Tuning a minibinder against a bacterial DUF2622 domain

A tryptophan on a β-strand is the landmark of this site on a bacterial DUF2622 domain-containing protein, where a neighbouring helix supplies a pair of arginines. Our binder is an 87-residue miniprotein. Every structure and binding effect here comes from computation, so however reasonable it looks, it remains a prediction.

Target: MTNFVTRVELHSATSDDYEALHTHMAAKGFKRTIVGGDGVTYNLPSATYSYVGNATTETVRDAARAAANSTGKSSWIVSTEGLSSWYLPNA

Starting binder: MSEAQKRFEEKLEELLKENFGDIAEEISLTYNEDKESYSLVIKIKEHDLKESFSFVDIDYEDEDDAESAMYTLLSFAEDLAGLKYKQ

Predicted structure:
């Protein structure tokens, strides 16, 4: 099982488009939180998602691509793979 | 690869070195023609981070697209660094 963090930047998008993005990302198994190695759940910044699974970074990016495309907006997508536990204040 | 795309790539690599060069052990940017996307590897000292990103609808004639891509990456990298720092 590998941890991934993905950021989706929609272009020419409204807040409604980002709400749709969140729904589409959730349907693909992405979460807007990340669980640290200490078991604590942390909130990720806006339009930033975690995924845990047996996948390649490319597969995770392509899943996010499908979700972003469902909004009808063009986008830039960044996915990263790592074994680290992350947290932000205010989880 | 067009000359415009080559200039975009060179500018993005320059910006990556400016912003990550002091903390990165490796910076590698590679274009995958089959996927029409860039793959970026930034290995941060003391951590193994592998970043892969996909850009679509890049206007290679727009000089600002390389800077815009870098600002997206900087925002993402700053968030990731903040996550790591709090560990």
């Amino acid at each position: 099982m590998t941890n991934f963090v993905t950021r989706v930047e929609l272009h020419s998008a409204t807040s409604d488009d980002y709400e749709a993005l969140h729904t589409h990302m959730a349907a693909k198994g992405f979460k807007r939180t990340i669980v640290g190695g200490d078991g604590v759940t942390y909130n990720l910044p806006s339009a930033t998602y975690s995924y845990v699974g047996n996948a390649t970074t490319e597969t995770v990016r392509d899943a996010a691509r499908a979700a972003a495309n469902s909004t009808g907006k063009s986008s830039w997508i960044v996915s990263t793979e790592g074994l680290s536990s992350w947290y932000l204040p205010n989880a | 690869m067009s000359e415009a795309q080559k200039r975009f790539e060179e500018k993005l690599e320059e910006l990556l070195k400016e912003n990550f060069g002091d903390i990165a052990e490796e910076i590698s940017l590679t274009y995958n023609e089959d996927k029409e996307s860039y793959s970026l590897v930034i290995k941060i000292k003391e951590h193994d981070l592998k970043e892969s990103f996909s850009f679509v609808d890049i206007d290679y004639e727009d000089e600002d697209d390389a800077e815009s891509a870098m600002y997206t990456l900087l925002s993402f990298a700053e968030d990731l660094a903040g996550l790591k720092y709090k560990q």

The binder's third strand pairs with the target's backbone at I77, S79 and E81. Its second helix lies across the target's sheet, over V5, R7, E9, V78, T80 and that tryptophan, W76. The target's helical arginines, R61 and R65, flank the paired strands. All substitutions are in the binder, and each mutant is made from the running best, initially the starting design.

1. E51->S ranks about level with the start. The glutamate, on the pairing strand, rests against target T80, whereas serine only grazes V78, S79 and T80. Binder F76 picks up target T6, but with no net gain we keep the glutamate.

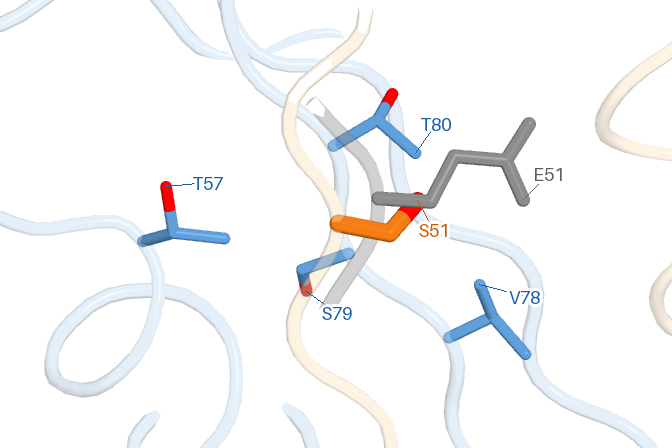
E51->S near target T57, V78, S79 and T80, with the old side chain gray, the new one orange and target residues blue. Here and below, any dashes link polar atoms that lie close in one sampled model; a bond that most other predictions lack is treated as absent in the text.

2. S68->Y makes no real difference to the score. Tyrosine keeps this helical position's contact with target W76 and adds a hydrogen bond to E9, while the pose shifts and binder L49 meets target T80. An exposed hydrogen bond may do little more than replace one to water. Serine stays.

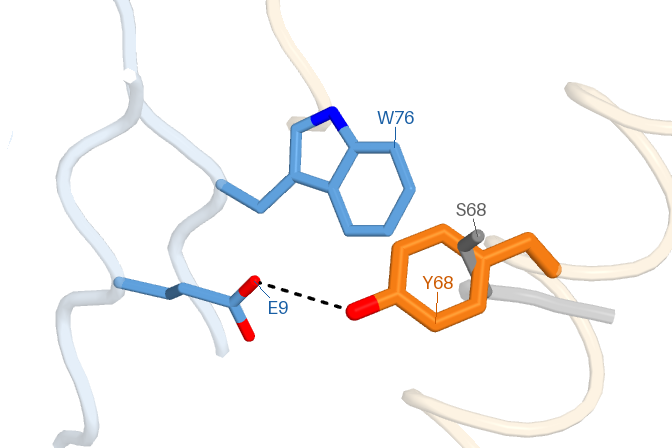
S68->Y beside target E9 and W76.

3. L80->M gives neither a better nor a poorer predicted binder. Leucine, further along the second helix, touches target V5 and T80; the more flexible methionine holds only V5, in a shifted pose. Either hydrophobic side chain seems adequate, and the start remains the running best.

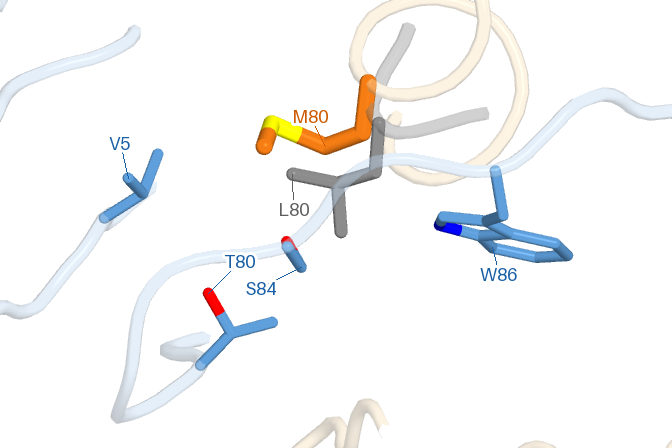
L80->M among target V5, T80, S84 and W86.

4. L49->E, S54->D and S75->Y together rank lower, and the set is dropped. Beforehand, binder L49 on the pairing strand and S75 on the helix only brush target T80 and R7, respectively, while S54 lies against R61, hydrogen-bonds to R65 and pairs with I77. The mutant cannot be placed reliably on the target, so we have no new contacts to read and cannot blame any one substitution.

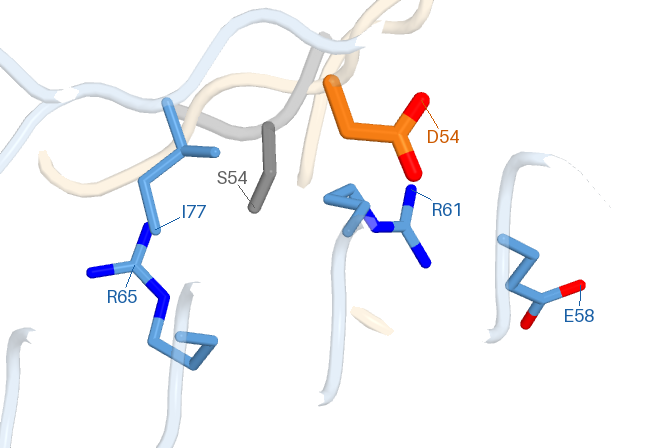
S54->D with target E58, R61, R65 and I77, the mutant laid onto the earlier design's pose.

5. L80->I, L83->V and K86->R leave the ranking essentially unchanged. Isoleucine keeps target V5 and trades T80 for W86, and binder F76 gains target T6. Toward the helix's end, position 83 gives up target W86 and Y87, and position 86 gives up Y87. Those peripheral contacts look dispensable, though the changes could offset one another. None is retained.

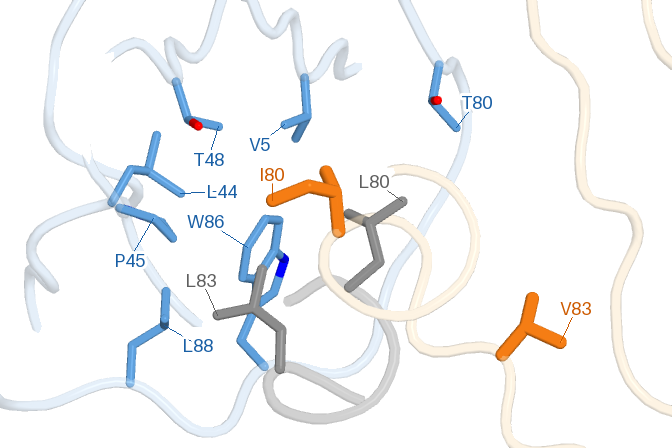
L80->I and L83->V with target V5, L44, P45, T48, T80, W86 and L88.

6. A69->K is inferior by the score. The helical alanine sits against target W76, and with lysine there the model finds no dependable pose. My inference is that a long, charged side chain fits badly where a methyl group meets the indole ring. Alanine stays.

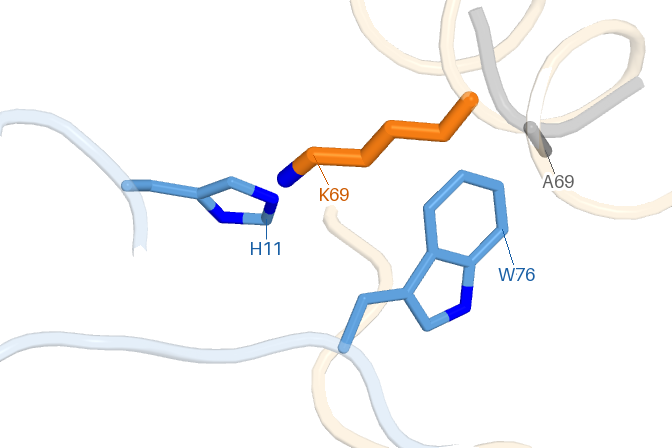
A69->K near target H11 and W76.

7. With Q87->V, the ranking hardly moves. The binder's terminal glutamine touches target S85, while valine finds no lasting partner. A chain end is often mobile, which may be why the loss costs so little. We continue from the start.

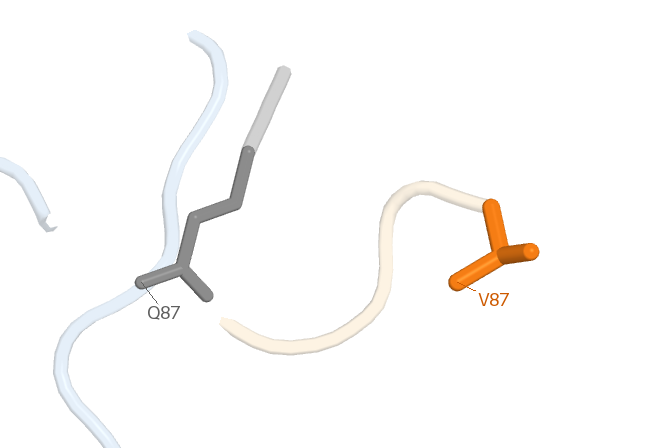
Q87->V, with the old binder laid onto the new pose and no target residue close enough to draw.

8. T72->F yields a better predicted binder. Threonine, on the second helix, hydrogen-bonds to target E9. Phenylalanine gives up that bond but spreads over R7, E9, W76, I77 and V78, probably burying both hydrophobic surface and the aliphatic stems of the charged residues. Elsewhere, target W86 loses binder L83 but gains F20, I42 and a hydrogen bond from E51. This mutant becomes the running best.

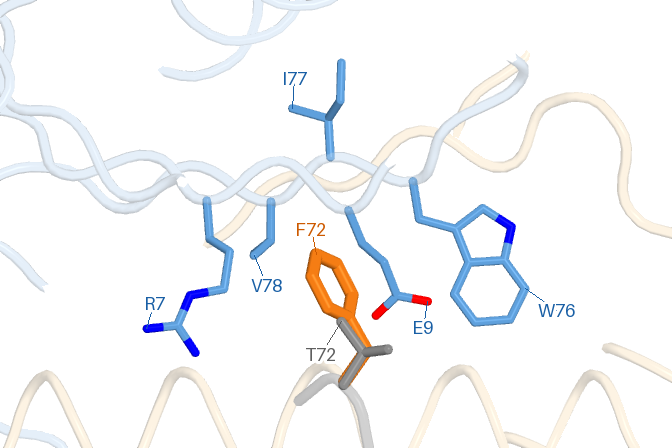
T72->F against target R7, E9, W76, I77 and V78.

9. L49->F, L80->I and Q87->R together score much like the running best. In that design, binder L49 touches target S84, S85 and W86, and Q87 reaches G36, G37 and L83; neither replacement holds a persistent contact. Position 80 keeps target V5 but loses T80 and W86. Also gone are binder S37's hydrogen bond to target R61 and the contacts of binder I42 and K86 with target W86 and Y42. The contacts do not explain why so much loss is tolerated. We keep none of these substitutions.

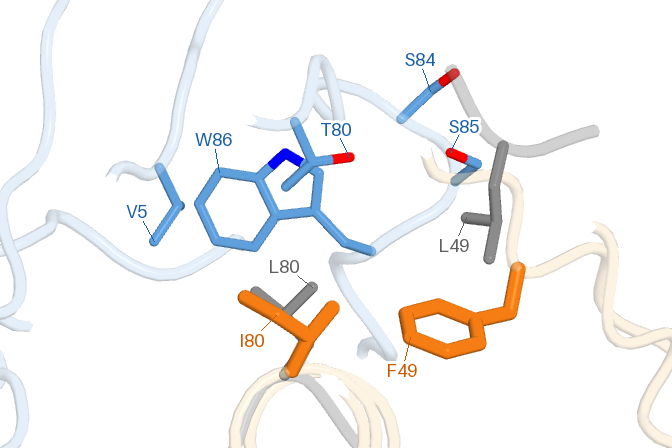
L80->I and L49->F with target V5, T80, S84, S85 and W86.

10. F72->I ranks lower. Isoleucine still touches target E9 and W76 but lets go of R7, I77 and V78. Binder F76 gains target T6, while binder V56 and Q87 lose target R65 and G36. A compact, branched side chain apparently cannot cover the ring's footprint, so phenylalanine stays.

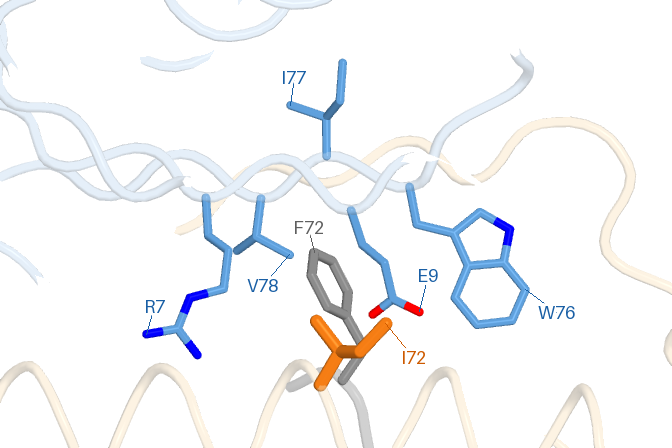
F72->I over target R7, E9, W76, I77 and V78.

11. F72->D is a far poorer predicted binder and is discarded. The ring's broad contact gives way to a complex too uncertain to interpret. Aspartate would remove hydrophobic cover and put a carboxylate near target E9, a likely penalty even with R7 nearby.

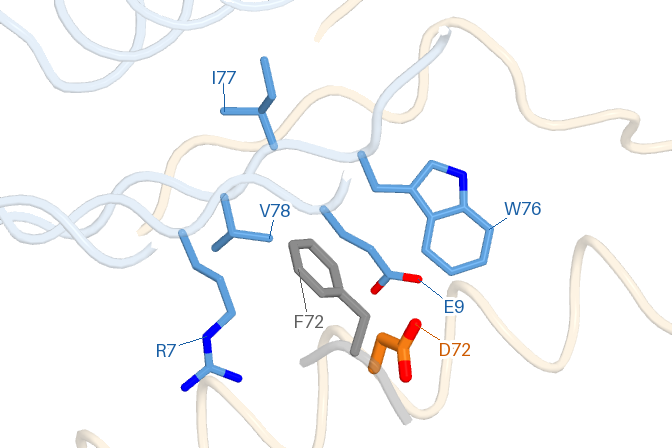
F72->D with target R7, E9, W76, I77 and V78.

12. F72->L is inferior to the running best by the score. Of the ring's target partners, leucine retains only R7 and W76. The pose shifts, and binder F20, I42 and E51 lose target W86. Taken with the isoleucine result, this suggests that hydrophobicity alone is not enough and that the broad, flat ring matters. F72 is kept.

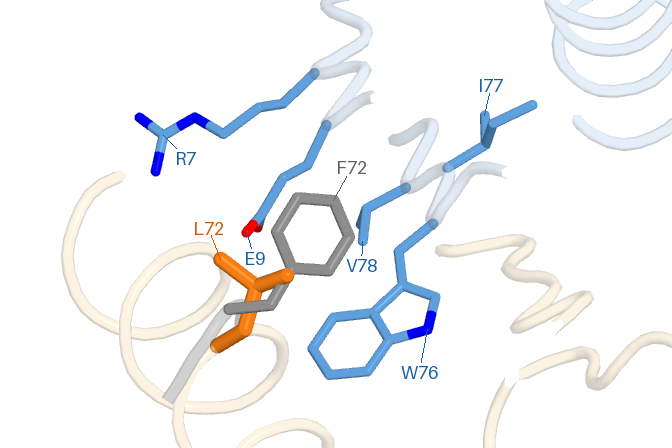
F72->L beside target R7, E9, W76, I77 and V78.

13. I44->F ranks about the same. Isoleucine, on the binder's second strand, just skims target Y87, and phenylalanine makes no stable contact. Target W86 exchanges binder F20, I42 and E51 for K84, hinting that its particular partners matter little. The running best stands.

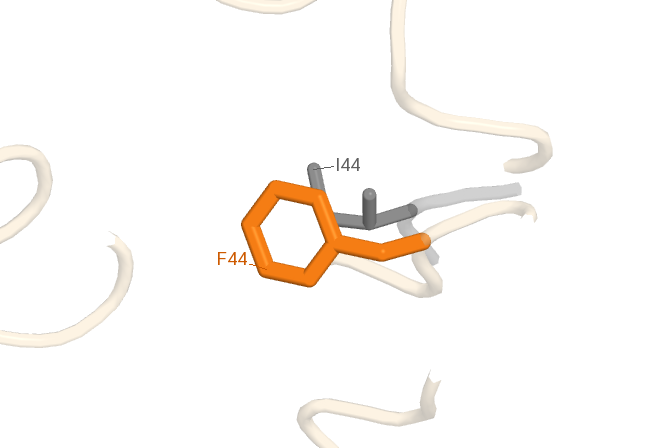
I44->F, with the old binder laid onto the new pose and no target residue within drawing range.

14. K35->V is comparable by the score. In the running best this loop lysine forms a salt bridge with target D62; valine only brushes E58 and R61. The pose shifts, and binder F20, I42 and E51 again release target W86. The bridge seems worth little, perhaps because it is exposed to solvent, but without a gain lysine remains.

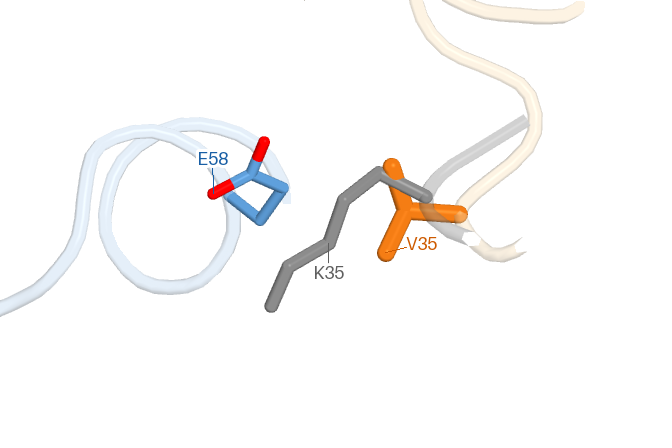
K35->V near target E58, with the old binder laid onto the new pose.

15. S54->D ranks far higher. Like serine, aspartate lies against target R61 and pairs with the backbone of I77, but it replaces the hydrogen bond to R65 with salt bridges to both arginines. Binder S52 now leans on target R61, and V56 adds backbone hydrogen bonds to S74 and S75, outlasting the loss of binder I42's contact with target W86 and binder S75's bond to target R7. A carboxylate held between two positive charges by the strand pairing plausibly explains the gain. It also appears in mutant 4, whose lower rank thus probably reflects the accompanying substitutions or the absence of F72. This is the new running best.

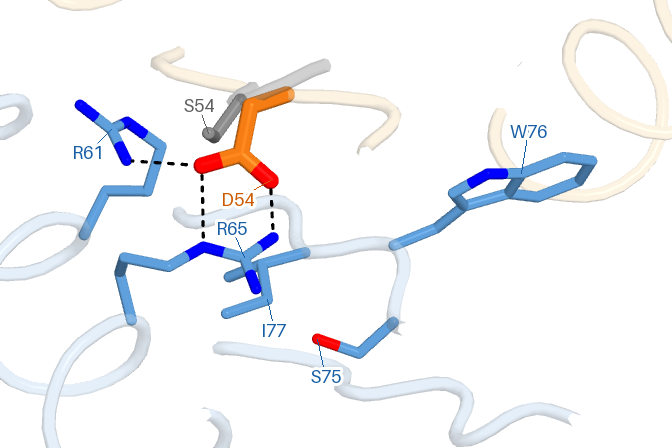
S54->D with target R61, R65, S75, W76 and I77.

16. D48->L, V56->E and S68->G together are superior by the score, and all are carried forward. In the loop after the pairing strand, glutamate keeps valine's contact with target R65 and its backbone bonds to S74, S75 and W76, adding a salt bridge to R65 and a hydrogen bond to the S75 backbone. Position 48 moves from grazing target E81 and G82 to grazing S85, and glycine at 68 nearly lets go of W76. The added charge pairing is an attractive explanation, but no mutant isolates it.

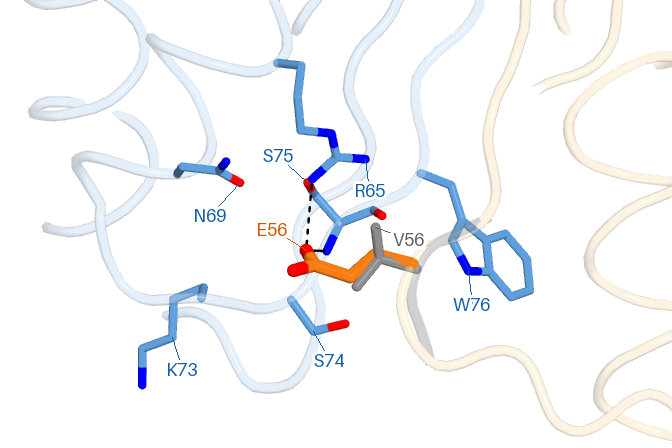
V56->E with target R65, N69, K73, S74, S75 and W76.

The best design overall carries D48->L, S54->D, V56->E, S68->G and T72->F. It is a far better predicted binder than the start, with a confidently modelled interface.

Final binder: MSEAQKRFEEKLEELLKENFGDIAEEISLTYNEDKESYSLVIKIKEHLLKESFDFEDIDYEDEDDAEGAMYFLLSFAEDLAGLKYKQ

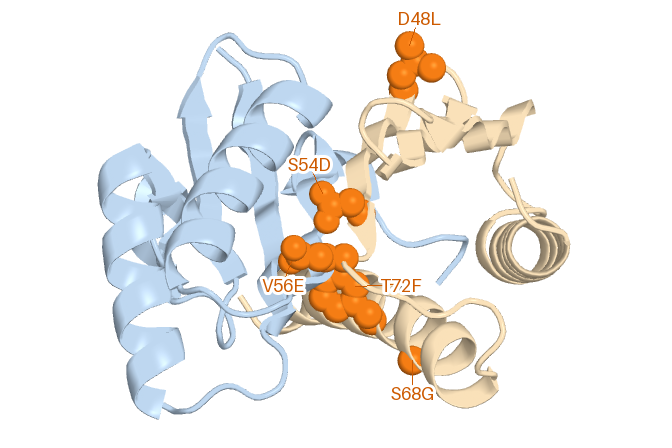
The final complex, with the target pale blue, the binder pale orange and side chains that differ from the start as orange spheres.

For this target, the predictions favor a binder strand paired along I77 to E81, with aspartate at binder position 54 to meet target R61 and R65. Glutamate at 56 suits the same basic patch, though its separate contribution is untested. On the binder's helix they favor phenylalanine at 72, covering target R7, E9 and W76 to V78, with alanine at 69 against W76. Binder F53, F55, L73 and F76 complete the hydrophobic face and D79 pairs with target R7, but none of these is varied here. They argue against lysine at 69, against isoleucine or leucine in place of the ring at 72, and most strongly against aspartate there. The substitutions tried at binder positions 35, 44, 51 and 80 to 87 offer no clear predicted gain.